Biochemist: The target is a putative bacterial quinol monooxygenase: MAELEIDPARLESYKAAVKEEMETSVRVEPGVLAIYAVAEKHNPSKLRFFEMYADEAAYTAHIESAHFKKYVTTTQIMITSRRLIDTVPVQLSAKRK

The starting minibinder is: SNNDDELSAKEMKAFKALVKEMLDKKYTSDEVIKKIEEFFKKTGATKLLERFRKRVKKLEEKEGKKASAENIIADAILVALQL

Co-folded model of the target and the binder:
Amino acid sequence: MAELEIDPARLESYKAAVKEEMETSVRVEPGVLAIYAVAEKHNPSKLRFFEMYADEAAYTAHIESAHFKKYVTTTQIMITSRRLIDTVPVQLSAKRK
Amino acid sequence: SNNDDELSAKEMKAFKALVKEMLDKKYTSDEVIKKIEEFFKKTGATKLLERFRKRVKKLEEKEGKKASAENIIADAILVALQL
């Protein structure tokens, strides 16, 4: 799980970049099981990410991917704060479409 | 903590400014490697320096001798984030 603060002046550019990265990851990486991003309703520059990977190798492949590295270089100046929280699943439920 | 395998908040801010400069001014791969190594040496982040050197070697093996400056910068950011 990640908590990010985004420079408010760059929030729209950040959201476009992370959307492209997240959509690409789900499309091309079978080991990316879920990637979700939400903003606080009353503080839209504060985002929280929830990410699930099949295993450690899937996570390694994700952070080494070209689309992730492009996101990293594009957005590094836009992110003002980052906090990574290592978590284990308790329950994961989603409705299939 | 503030030790040889992580950057302080102040050092991370300076690192981000260095990355922005290198991307904006389109530094060559050799200039990027030199500047990032100097930064990690200056901040005492010797474990990050070692990880960065390993990533550069891997990039050069994968892409031949000329890894792109942008890929090197991306790997430096990952090293600074301890990823």

Structural biologist: All the structures and binding outcomes here are computed, not measured.

Biochemist: What do K16W and L83F do to the starting binder?

Structural biologist: That design is predicted to bind much more weakly. Binder Lys16 originally rests against target Gln76 and hydrogen-bonds with it and the backbone of target Ile79, while binder Leu83 only grazes the target. The variant has no reliable placement, so neither aromatic ring can be singled out.

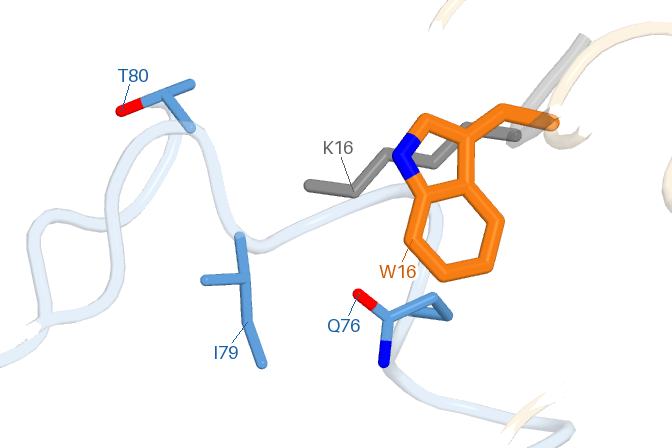
K16W beside target Gln76, Ile79 and Thr80, with the old side chain gray, the new one orange and target residues blue. Here and below, any dashes link polar atoms that lie close in one sampled model; the text counts only contacts that most of the models share.

Biochemist: And K20R with E70Q?

Structural biologist: The pair underperforms in silico. In the reference, our best design so far, binder Lys20 lies against target Ile77 and binder Glu70 brushes target Thr73. The variant's position is too uncertain to show what replaces those contacts.

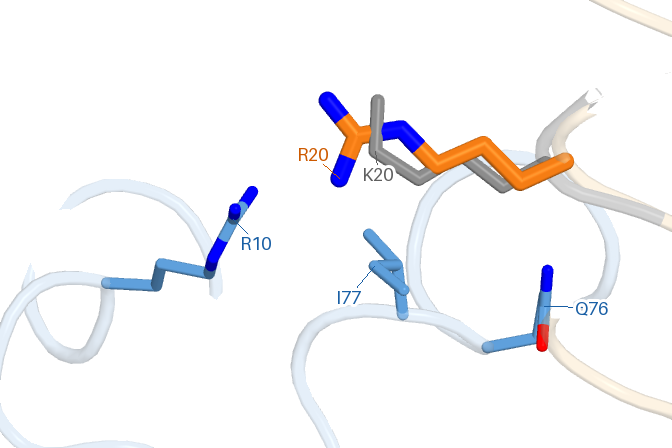
K20R with target Arg10, Gln76 and Ile77.

Biochemist: What about A9Q, in the binder's first helix?

Structural biologist: Predicted binding is about the same. Neither side chain makes steady contact with the target.

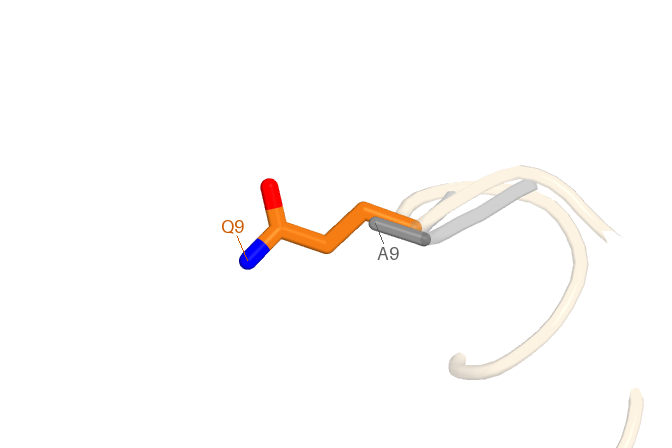
A9Q, with no target residue near enough to draw.

Biochemist: How does K16N fare with L81F?

Structural biologist: It comes out behind in the prediction. The substitutions shorten the binder side chain at target Gln76 and enlarge the one against target Arg82. Without a dependable model of the complex, either could be responsible.

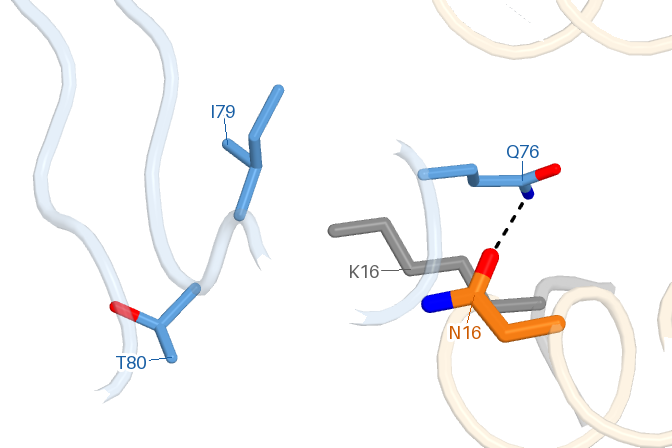
K16N near target Gln76, Ile79 and Thr80.

Biochemist: And N71T, in the binder's fourth helix?

Structural biologist: It ties in silico. Neither residue touches the target consistently, and although binder Lys16 loses its packing against target Gln76, there is no evident cost.

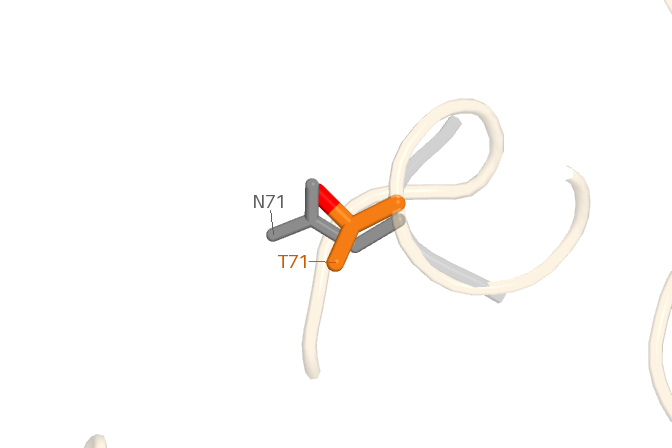
N71T, with no target residue in drawing range.

Biochemist: What happens with E60S and I77L?

Structural biologist: The prediction hardly moves. Binder position 60 stays off the interface, and binder Leu77 covers target Val72, Thr73 and Gln76 as isoleucine did. Binder Leu83 gains target Phe68, while binder Leu78 loses target Val72. The starting design remains the reference.

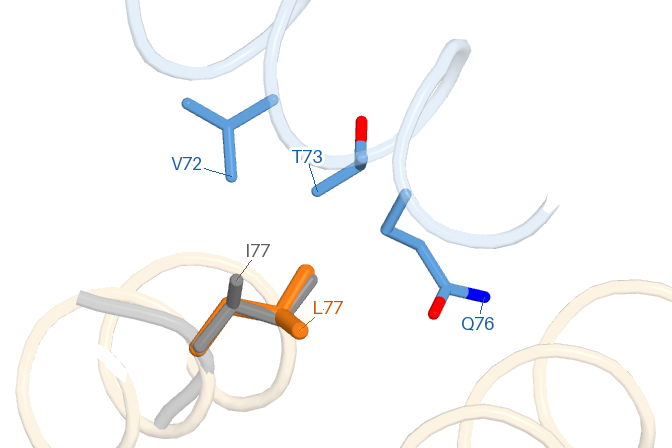
I77L against target Val72, Thr73 and Gln76.

Biochemist: What about K16N, V19I, N71T and A76G together?

Structural biologist: This design is predicted to bind far more tightly and becomes the reference. Binder Asn16 hydrogen-bonds to target Gln76, giving up lysine's bond to target Ile79. Binder Ile19 packs against target Ile77, a hydrophobic match, whereas valine met target Gln76. Binder Thr71 only skims target Lys69, and binder Gly76 has no steady partner.

Elsewhere, binder Arg55 forms a salt bridge with target Glu64. Target Thr73 loses binder Ile77 but gains packing from binder Leu23 and a backbone hydrogen bond with binder Glu70. This suggests the binder settles differently, though no single substitution can take the credit.

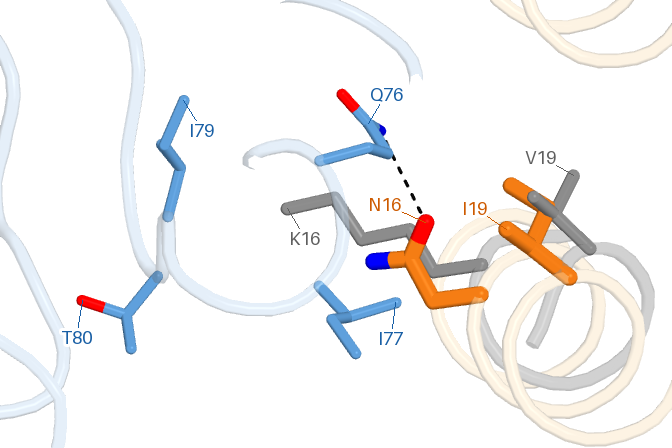
K16N and V19I with target Gln76, Ile77, Ile79 and Thr80.

Biochemist: What does V79A do on that background?

Structural biologist: It is predicted to strengthen binding and is carried forward. Binder position 79 has no lasting target contact before or after. Binder Ala74 gains target Val72, while binder Lys20 and Leu78 lose target Ile77 and Val72, respectively. A smaller side chain may let the helix adjust, but the contacts don't clearly explain the gain.

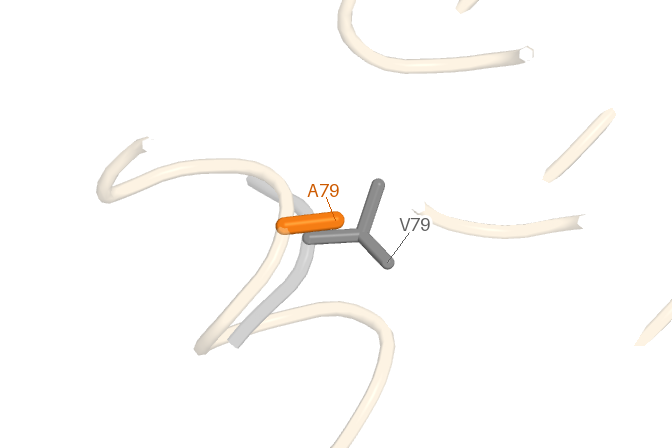
V79A, with no target residue close enough to show.

Biochemist: And the charge reversal E70R?

Structural biologist: It comes out level in the prediction, so the reference stands. Binder Arg70 keeps glutamate's packing and backbone hydrogen bond with target Thr73 and adds a hydrogen bond to target Thr74; binder Leu78 regains target Val72. Charge seems to matter little here.

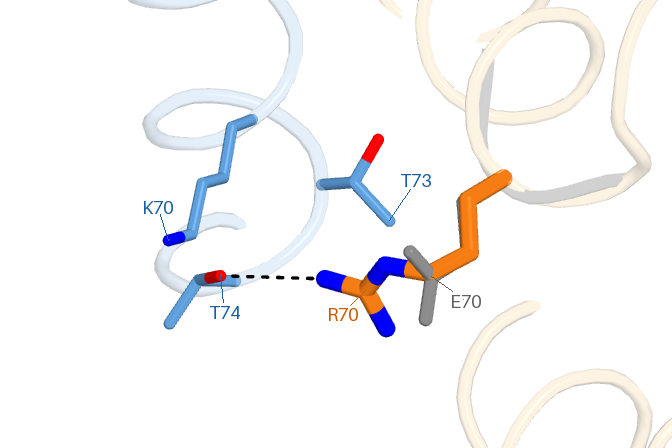
E70R near target Lys70, Thr73 and Thr74.

Biochemist: What about A74G?

Structural biologist: It is predicted to weaken binding sharply. Binder Ala74 nestles against target Lys69 and Val72 and has a backbone hydrogen bond with target Thr73; with glycine, no convincing complex emerges. Removing the methyl group probably costs close packing and may loosen the helix.

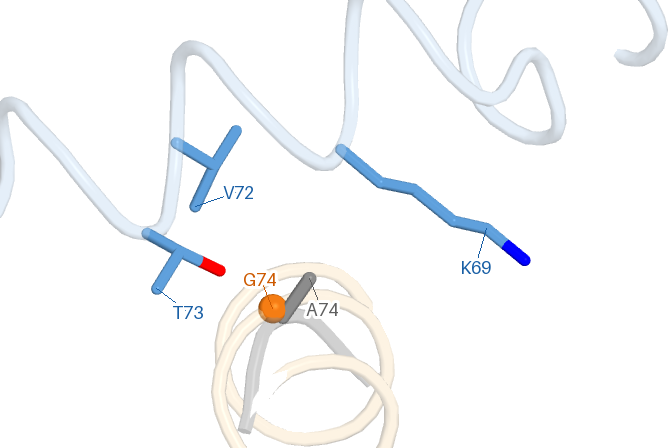
A74G beside target Lys69, Val72 and Thr73.

Biochemist: And N16L with D75Y?

Structural biologist: They come out far behind in the prediction, with no trustworthy binding arrangement. Leucine's side chain cannot reproduce binder Asn16's hydrogen bond to target Gln76, and tyrosine lacks the charge for binder Asp75's salt bridge to target Lys69. Either loss could matter.

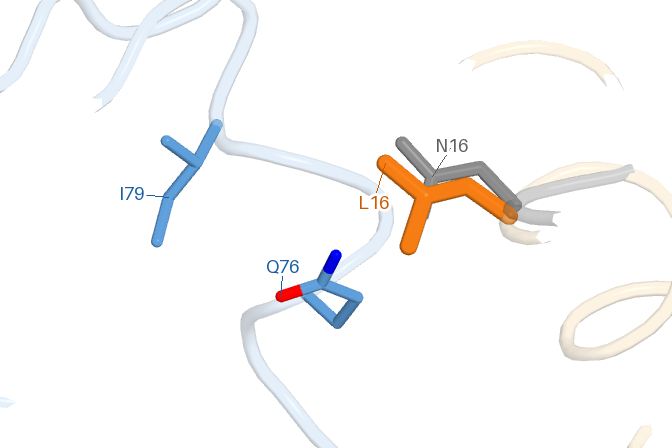
N16L near target Gln76 and Ile79, with the variant laid onto the earlier design's pose.

Biochemist: How about N16K, I19V, D75H and A79V?

Structural biologist: That design underperforms badly in silico and cannot be placed with confidence. It restores the starting residues at binder positions 16, 19 and 79 while removing the negative charge facing target Lys69. Those effects can't be separated.

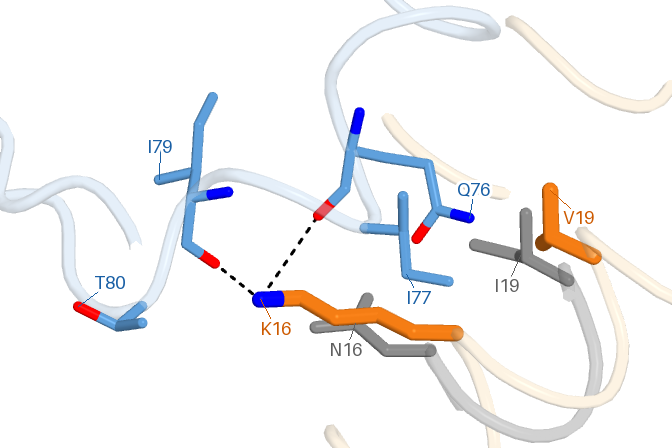
N16K and I19V with target Gln76, Ile77, Ile79 and Thr80.

Biochemist: What does D75L do alone?

Structural biologist: It is predicted to bind far more weakly, again without a settled position. Binder Asp75 lies near the like-charged target Glu64, but its salt bridge to target Lys69 apparently outweighs that repulsion. This fits the tyrosine and histidine designs too.

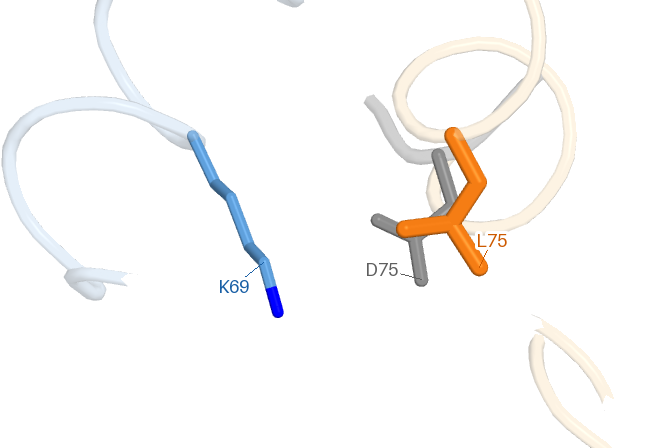
D75L facing target Lys69.

Biochemist: And R55N with I77L?

Structural biologist: The pair falls far behind in the prediction, leaving no credible complex. Asparagine cannot maintain binder Arg55's salt bridge to target Glu64, and leucine reshapes the binder's contact with target Val72 and Gln76. Leucine was tolerated earlier, so I suspect the lost bridge, but the background has since changed.

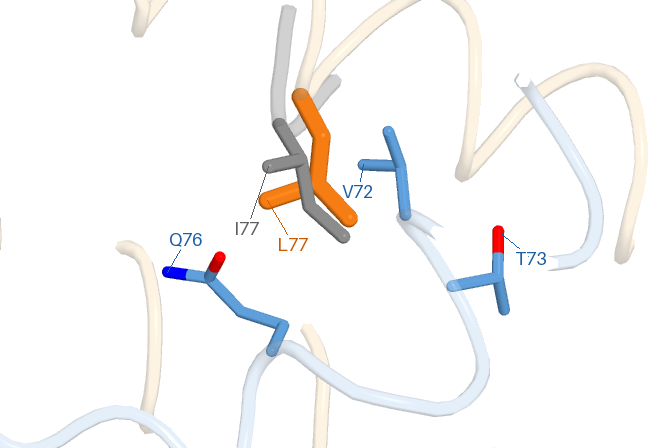
I77L beside target Val72, Thr73 and Gln76.

Biochemist: What about A9Q with E31Q?

Structural biologist: This design outperforms the reference in silico and replaces it. Neither binder position holds a contact with the target, before or after, so the interface offers no explanation. A9Q made little difference in the starting design, but E31Q is never tested alone.

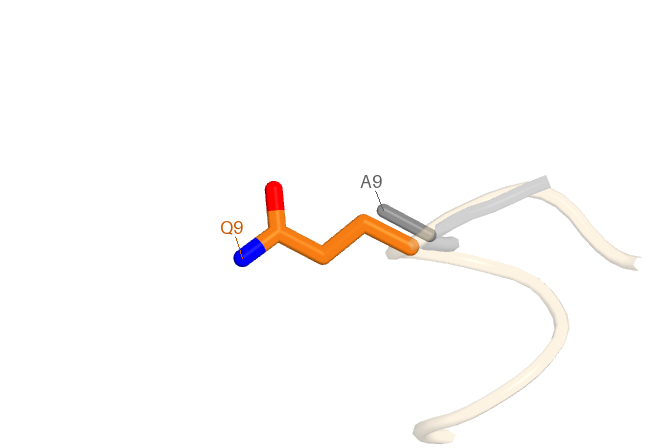
A9Q, with no target residue near enough to appear.

Biochemist: And E70R with L78F?

Structural biologist: Together they are predicted to weaken binding greatly, so the reference stays. Binder Arg70 preserves the contacts with target Thr73. Binder Phe78 keeps leucine's partners, target Lys69 and Val72, and also reaches target Ile63 and Phe68. Binder Arg55 and Asp75 even shed their like-charge neighbors. These contacts don't explain the drop. Since E70R was neutral earlier, the bulkier ring is the likelier cause.

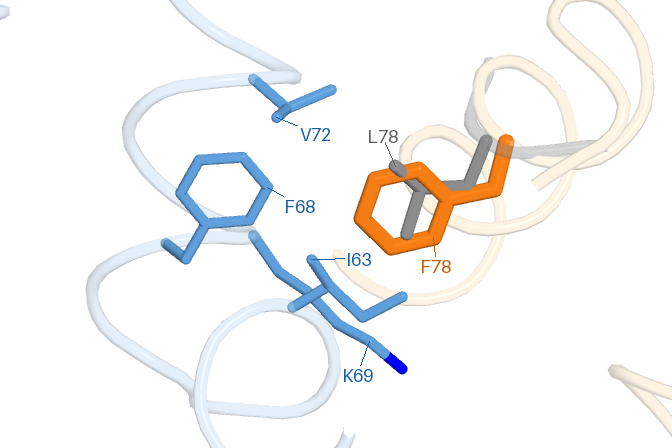
L78F among target Ile63, Phe68, Lys69 and Val72.

Biochemist: Which design is best overall?

Structural biologist: The one carrying A9Q, K16N, V19I, E31Q, N71T, A76G and V79A. It has a confidently modelled interface and is predicted to bind far more tightly than the start: SNNDDELSQKEMKAFNALIKEMLDKKYTSDQVIKKIEEFFKKTGATKLLERFRKRVKKLEEKEGKKASAETIIADGILAALQL

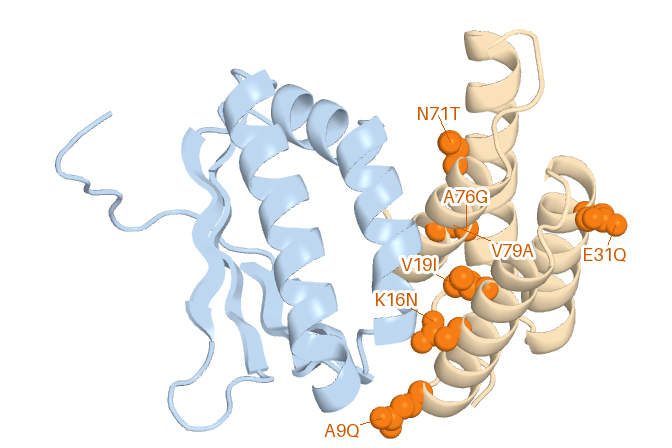
The final complex, with the target pale blue, the binder pale orange and side chains that differ from the start as orange spheres.

Biochemist: So what does this target want from a binder?

Structural biologist: The predictions favor close packing along the target helix bearing Lys69, Val72, Thr73, Gln76 and Ile77. Binder Ala74 supplies a small side chain, surrounded by aliphatic Ile19, Leu23, Ile73, Ile77 and Leu78, while binder Lys20 leans on target Ile77 and binder Leu81 on target Arg82. Polar partners complete the fit: binder Asp75 for target Lys69, binder Arg55 for target Glu64, and binder Asn16 for target Gln76. Binder position 70 accepts either charge, and alanine is preferred to valine at 79.

The predictions argue most clearly against glycine at binder position 74 and losing the acid at 75. Less certainly, they discourage removing binder Arg55 or putting aromatic bulk at binder positions 16, 78 and 81.